# Side-chain choices in a minibinder against a RelE/ParE family toxin

The binder covers a mostly helical surface of a type II toxin-antitoxin system RelE/ParE family toxin from Flavobacterium. Aromatic and aliphatic side chains, including a tryptophan from a strand, lie there among charged and polar groups.

Target sequence: MNVIWAPQAKQDFWNNIDYLEAEWSEKVAQNFIDKVNATIKLLKNDNVLFIKTNYKSVYKIVITKHISLYYRIENTNLELLRFWNTFQDTEKFKL

Starting binder, 64 residues: SPEEELRALKREARRIARTRGSDPEAVRRFRRALERFLVSQLDLGAEGWQAGYNAKREILRILQ

Computed backbone of the complex, before any changes:
């Protein structure tokens, strides 16, 4: 299964790292990177618990307490769509 | 190579620090190059994510 990063997911990844370093620590930011890696490994192996979203074919999995990954599986591609921080205004969330 | 690209980014970061960012065009080019590098590291898998994070921290230390 190939991993495809949407442009917004790439920006989210680095923005969340900046947020975690500023509000918490480098150790918390490193933990986020480790958990993203572990989560993607789980998703690639089809051993997942997932939460359906209101968006067609889009699923959600918690990475850390405040950051979730939104993803889609299409034609053997794992598409990473967003890394959403729950401290953000939910009315501004868009896929 | 990512190693050569990182070395070039560090050289430019040191130049910007030495000149205290007095060349705005050079600063803009550097920011774009750094952003492109970080984005490219995500396509390399978990080792690339880690290398990108480590590089980001090194460059921020140089610019301080």
């Amino acid at each position: 299964m190939n991993v495809i990063w949407a442009p917004q997911a790439k920006q989210d990844f680095w923005n969340n790292i900046d947020y975690l370093e500023a509000e918490w620590s480098e150790k918390v930011a490193q933990n986020f990177i480790d958990k993203v890696n572990a989560t993607i490994k789980l998703l690639k192996n089809d051993n997942v618990l997932f939460i359906k979203t209101n968006y067609k074919s889009v699923y959600k999995i918690v990475i850390t307490k405040h950051i979730s990954l939104y993803y889609r599986i299409e034609n053997t591609n794992l598409e990473l769509l967003r890394f959403w921080n729950t401290f953000q205004d939910t009315e501004k969330f868009k896929l | 190579s990512p190693e050569e690209e990182l070395r070039a980014l560090k050289r430019e970061a040191r130049r910007i620090a030495r000149t205290r960012g007095s060349d705005p065009e050079a600063v803009r080019r550097f920011r774009r190059a750094l952003e492109r590098f970080l984005v490219s590291q995500l396509d390399l898998g978990a080792e690339g994510w880690q290398a990108g994070y480590n590089a980001k921290r090194e460059i921020l230390r140089i610019l301080q």

All structures and binding outcomes here come from computation, not experiment. The binder meets the toxin through its helix 2, including positions 35 to 43, and helix 3, including positions 46 to 60. Each design is compared with the parent sequence, the best so far. Mutations are always in the binder, and the residues they contact belong to the target.

1. E35R replaces a glutamate that has no stable target contact. Predicted affinity rises sharply. R35 hydrogen-bonds to Q11 and N15, lies against W14 and forms a salt bridge with D18. A long, positive side chain apparently suits this acidic, polar patch, and the design becomes the parent sequence.

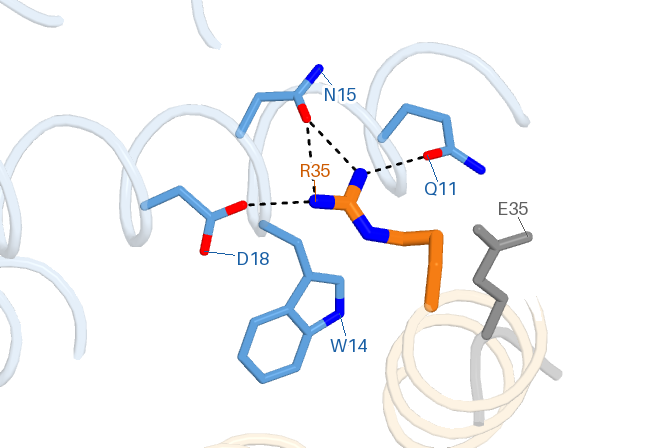
E35R beside target Q11, W14, N15 and D18, with the old side chain gray, the new one orange and target residues blue. Here and below, any dashes link polar atoms that lie close in one sampled model; only those that persist from model to model count as bonds in the text.

2. R35D + G52W changes that arginine and a glycine that only grazes W14. The pair is computed to be strongly unfavorable. W52 rests on W14, but D35 keeps none of the arginine's contacts. Aspartate is probably too short and may be repelled by D18, although the tryptophan could share the blame.

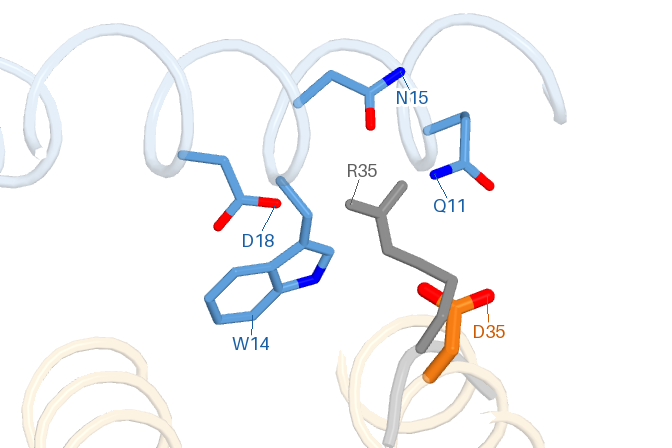
R35D with target Q11, W14, N15 and D18.

3. L42Y + G52V alters the same glycine and a leucine nestled among W5, K10, F13 and W14. Predicted affinity falls. V52 meets W14, while Y42 retains only K10, suggesting that tyrosine fits the aromatic cluster poorly. The salt bridge from binder D43 to K10 also disappears.

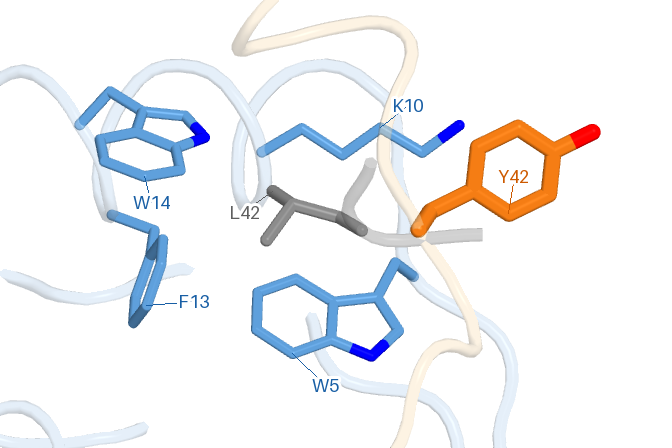
L42Y with target W5, K10, F13 and W14.

4. L38Y + L60F replaces two leucines: L38 has packing and a backbone hydrogen bond with W14, and L60 scarcely reaches E21. Predicted affinity falls steeply. The binder shifts, placing Y38 against F13 and W14, and F60 against E26, K27 and Q30. The new packing apparently cannot offset lost hydrogen bonds to Q11, W14 and Q30.

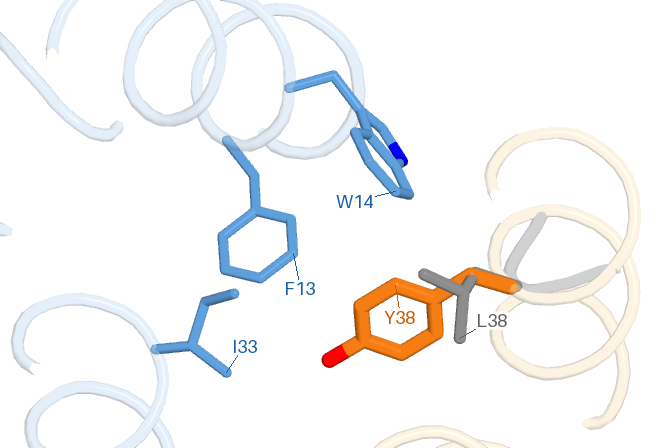
L38Y near target F13, W14 and I33, with the old binder superimposed on the new pose.

5. V39E + L42I changes a valine touching K10 and the leucine in the aromatic cluster. The result is computed to be unfavorable. Both positions keep their partners, so their own contacts do not explain it. Binder R35 loses its hold on Q11 and W14, which may contribute.

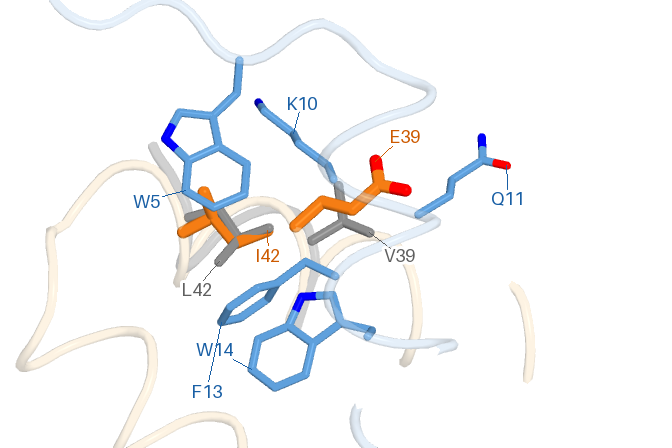
V39E + L42I with target W5, K10, Q11, F13 and W14.

6. D43E + G52F lengthens an aspartate salt-bridged to K10 and enlarges the glycine beside W14. A large fall in predicted affinity follows. E43 preserves the bridge, and F52 hardly engages W14. Binder Y53 loses contact with A29 and the E26 backbone, and binder K56 with I17, so the added ring may disturb its helix 3 neighbors.

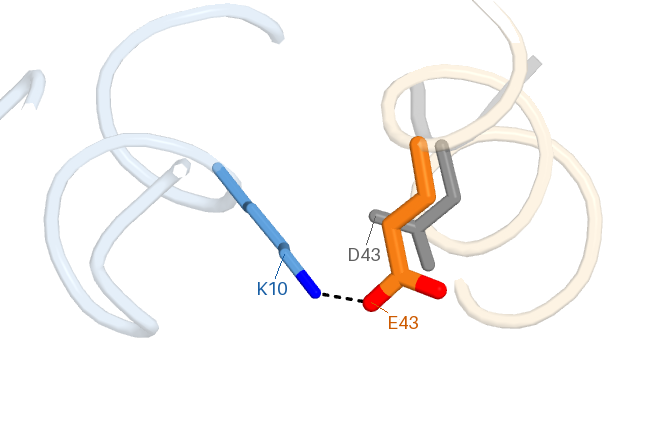
D43E with target K10.

7. R20G + R35Q replaces a loop arginine without lasting target contacts and the arginine that engages Q11, W14, N15 and D18. The design is computed to be highly unfavorable. Q35 keeps only the Q11 hydrogen bond. Lost charge and reach are the likely cause, though G20, still outside the interface, could loosen the loop.

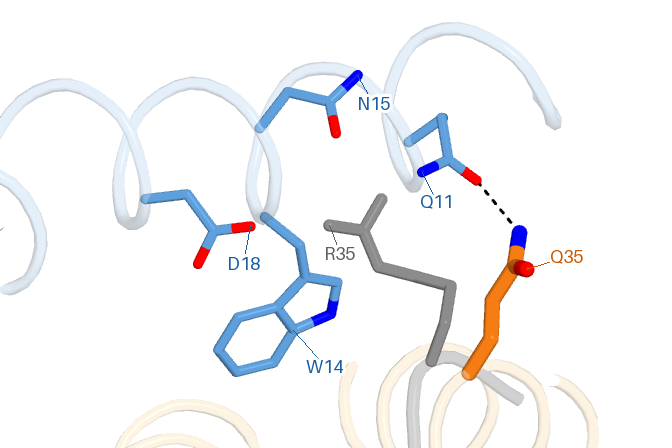
R35Q with target Q11, W14, N15 and D18.

8. Q50M exchanges a glutamine that hydrogen-bonds to Q30. Predicted affinity falls markedly. M50 leans on I33 instead, while binder Y53 and K56 lose packing against E21 and I17, respectively. This single mutation suggests that a polar link to Q30 is worth more here than added hydrophobic contact.

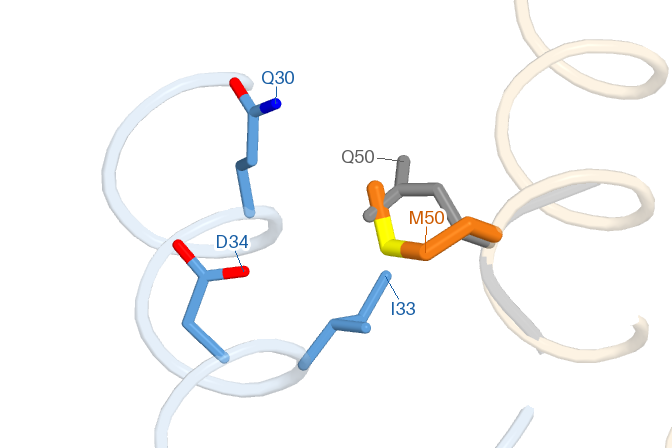
Q50M with target Q30, I33 and D34.

9. V39A + G52A trims the valine on K10 and adds a methyl group to the glycine near W14. The combination is computed to be unfavorable. A39 still touches K10 and A52 meets W14, but binder R35 loses Q11, and binder Y53 loses A29 and the E26 backbone. Even small changes in size may alter how the helices sit.

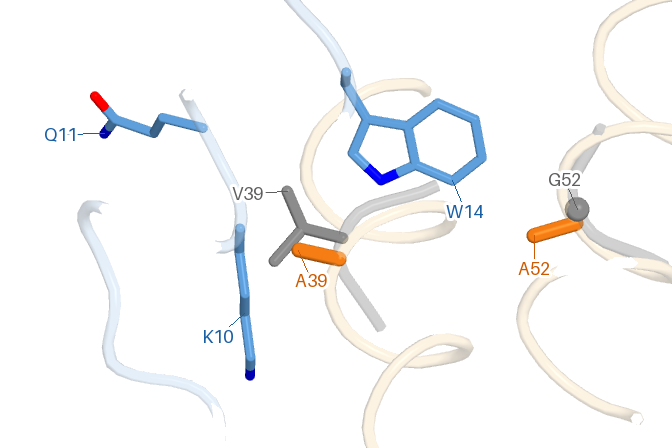
V39A + G52A with target K10, Q11 and W14.

10. L42P + W49R changes the leucine contacting W5, K10, F13 and W14, and a tryptophan lying against W5, V36, N37 and I40. Predicted affinity rises. Both new residues touch W5 and F13, and R49 hydrogen-bonds to N37. Arginine's mix of packing and polar contact plausibly outweighs proline's tendency to strain a helix, but the effects are not separated. Both mutations enter the parent sequence.

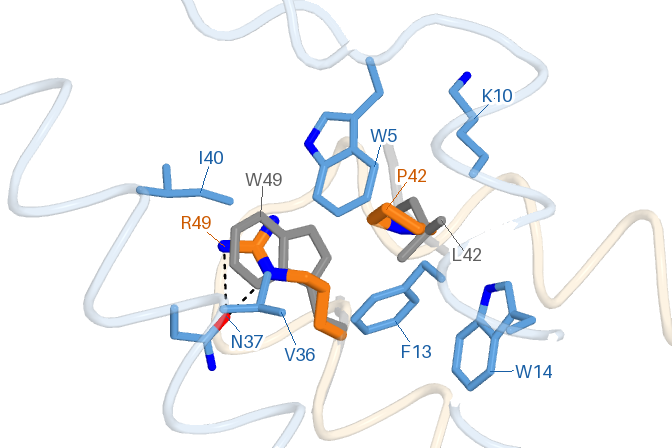
L42P + W49R with target W5, K10, F13, W14, V36, N37 and I40.

11. G52W + Y53I mutates the glycine beside W14 and a tyrosine that spans W14, I17, E21, A29 and I33 and hydrogen-bonds to E21. This is computed to be very unfavorable. No reliable binding geometry emerges, so new contacts cannot be assigned. Crowding at 52 and loss of the broad ring at 53 are both possible causes.

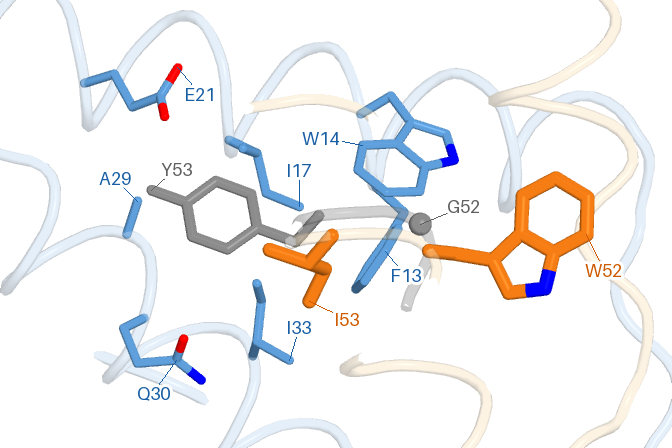
G52W + Y53I superimposed on the parent's pose, with target F13, W14, I17, E21, A29, Q30 and I33.

12. L38F + R49N replaces the leucine on W14 and the arginine contacting W5, F13 and N37. Predicted affinity falls considerably. N49 keeps the same partners, whereas F38 touches W14 without the backbone hydrogen bond, and binder P42 leaves W5 and F13. The larger ring may displace helix 2.

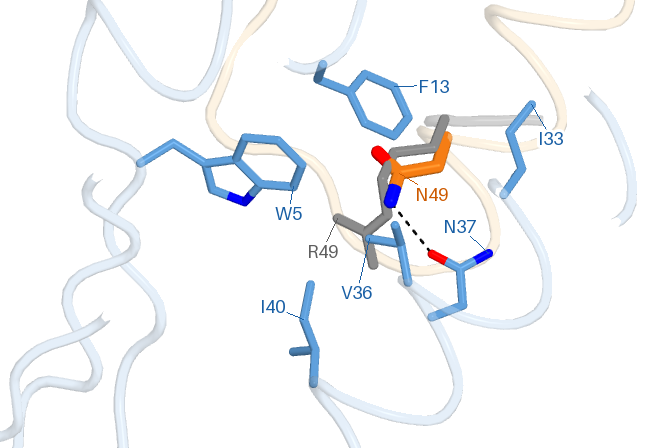
R49N with target W5, F13, I33, V36, N37 and I40.

13. R35N + Y53N changes the arginine hydrogen-bonded to Q11 and N15 and the tyrosine spread across I17, E21 and their neighbors. Predicted affinity falls far below that of the parent sequence. The binder cannot be placed with confidence, and asparagine may simply be too short for either role.

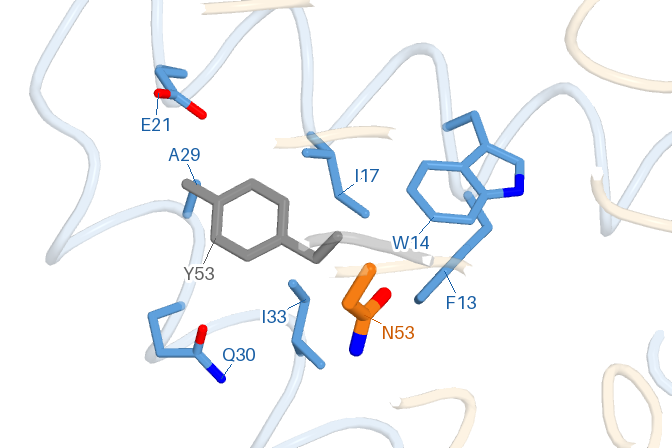
Y53N with target F13, W14, I17, E21, A29, Q30 and I33.

14. G52N + R57E alters the glycine near W14 and an arginine that rests against E26 in a salt bridge. The pair is computed to be severely unfavorable. The modelled placement is too uncertain to give contacts. Repulsion between binder E57 and target E26 is plausible, as is crowding at 52.

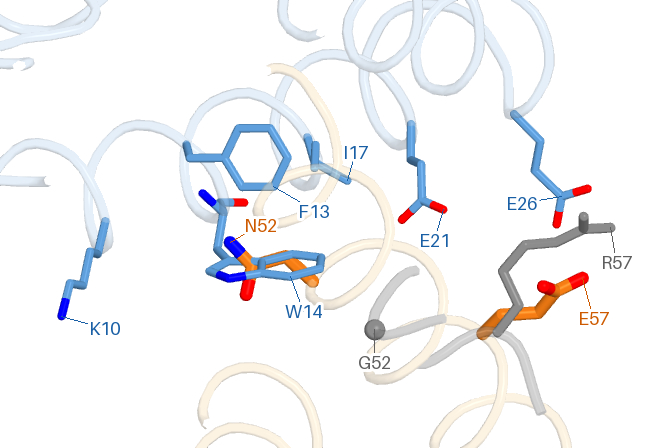
G52N + R57E superimposed on the parent's pose, with target K10, F13, W14, I17, E21 and E26.

15. L38F + Q50R replaces the leucine on W14 and the glutamine bonded to Q30. Predicted affinity falls sharply. R50 trades Q30 for a salt bridge with D34, and F38 again lacks the backbone hydrogen bond to W14. The new charge pair seems insufficient to repay these losses.

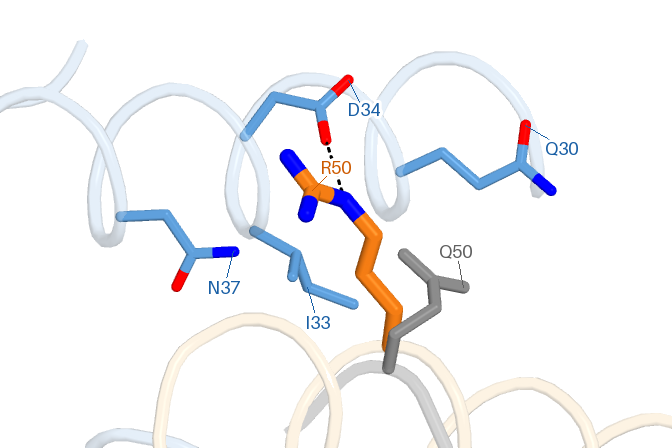
Q50R with target Q30, I33, D34 and N37.

16. Q41L + P42L changes a glutamine that just brushes W14 and the proline on W5 and F13. The design is computed to be favorable. L41 has no persistent target contact, but L42 again reaches W5, K10, F13 and W14, and binder R35 and K56 regain packing on W14 and I17, respectively. Fuller packing and a more regular helix probably help, though either mutation could contribute. Both are kept.

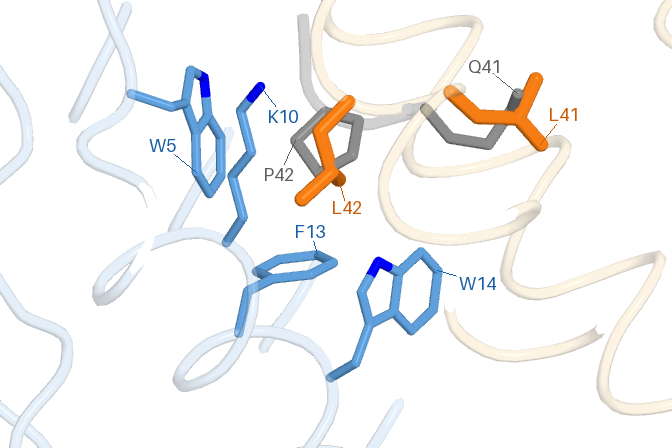
Q41L + P42L with target W5, K10, F13 and W14.

Design 16 is the best overall. It differs from the start by E35R + Q41L + W49R, with much higher predicted affinity and a confidently modelled interface.

Final sequence: SPEEELRALKREARRIARTRGSDPEAVRRFRRALRRFLVSLLDLGAEGRQAGYNAKREILRILQ

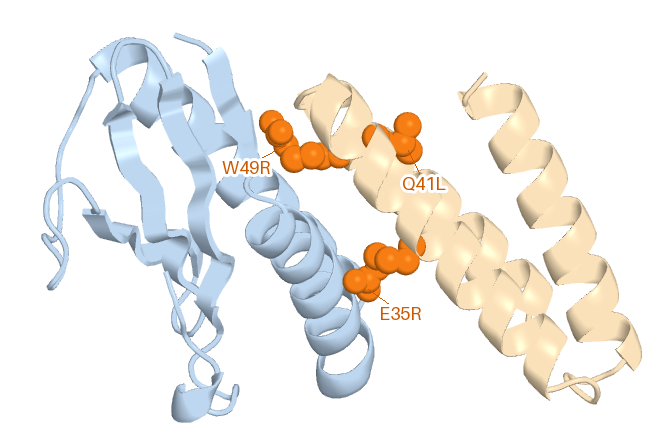
The final complex, with the target pale blue, the binder pale orange and side chains that differ from the start as orange spheres.

On binder helix 2, the predictions favor arginine at 35, the clearest individual gain, to engage target Q11, W14, N15 and D18. They also favor leucine at 38 against W14, leucine at 42 in the aromatic cluster, and valine at 39 and aspartate at 43 beside K10. On helix 3, the preferred design uses arginine at 49 to combine aromatic packing with a hydrogen bond to N37, glutamine at 50 for Q30, and tyrosine at 53 to cover I17, A29 and I33 while bonding to E21. Positive side chains at 56 and 57 face the target's acidic D18, E21 and E26.

The predictions disfavor shorter or acidic residues at 35 and loss of the amide at 50. They also argue against aromatic rings at 38 or 42, replacing glycine at 52, smaller residues at 53 and a negative charge at 57, although each of these was tested only alongside another mutation.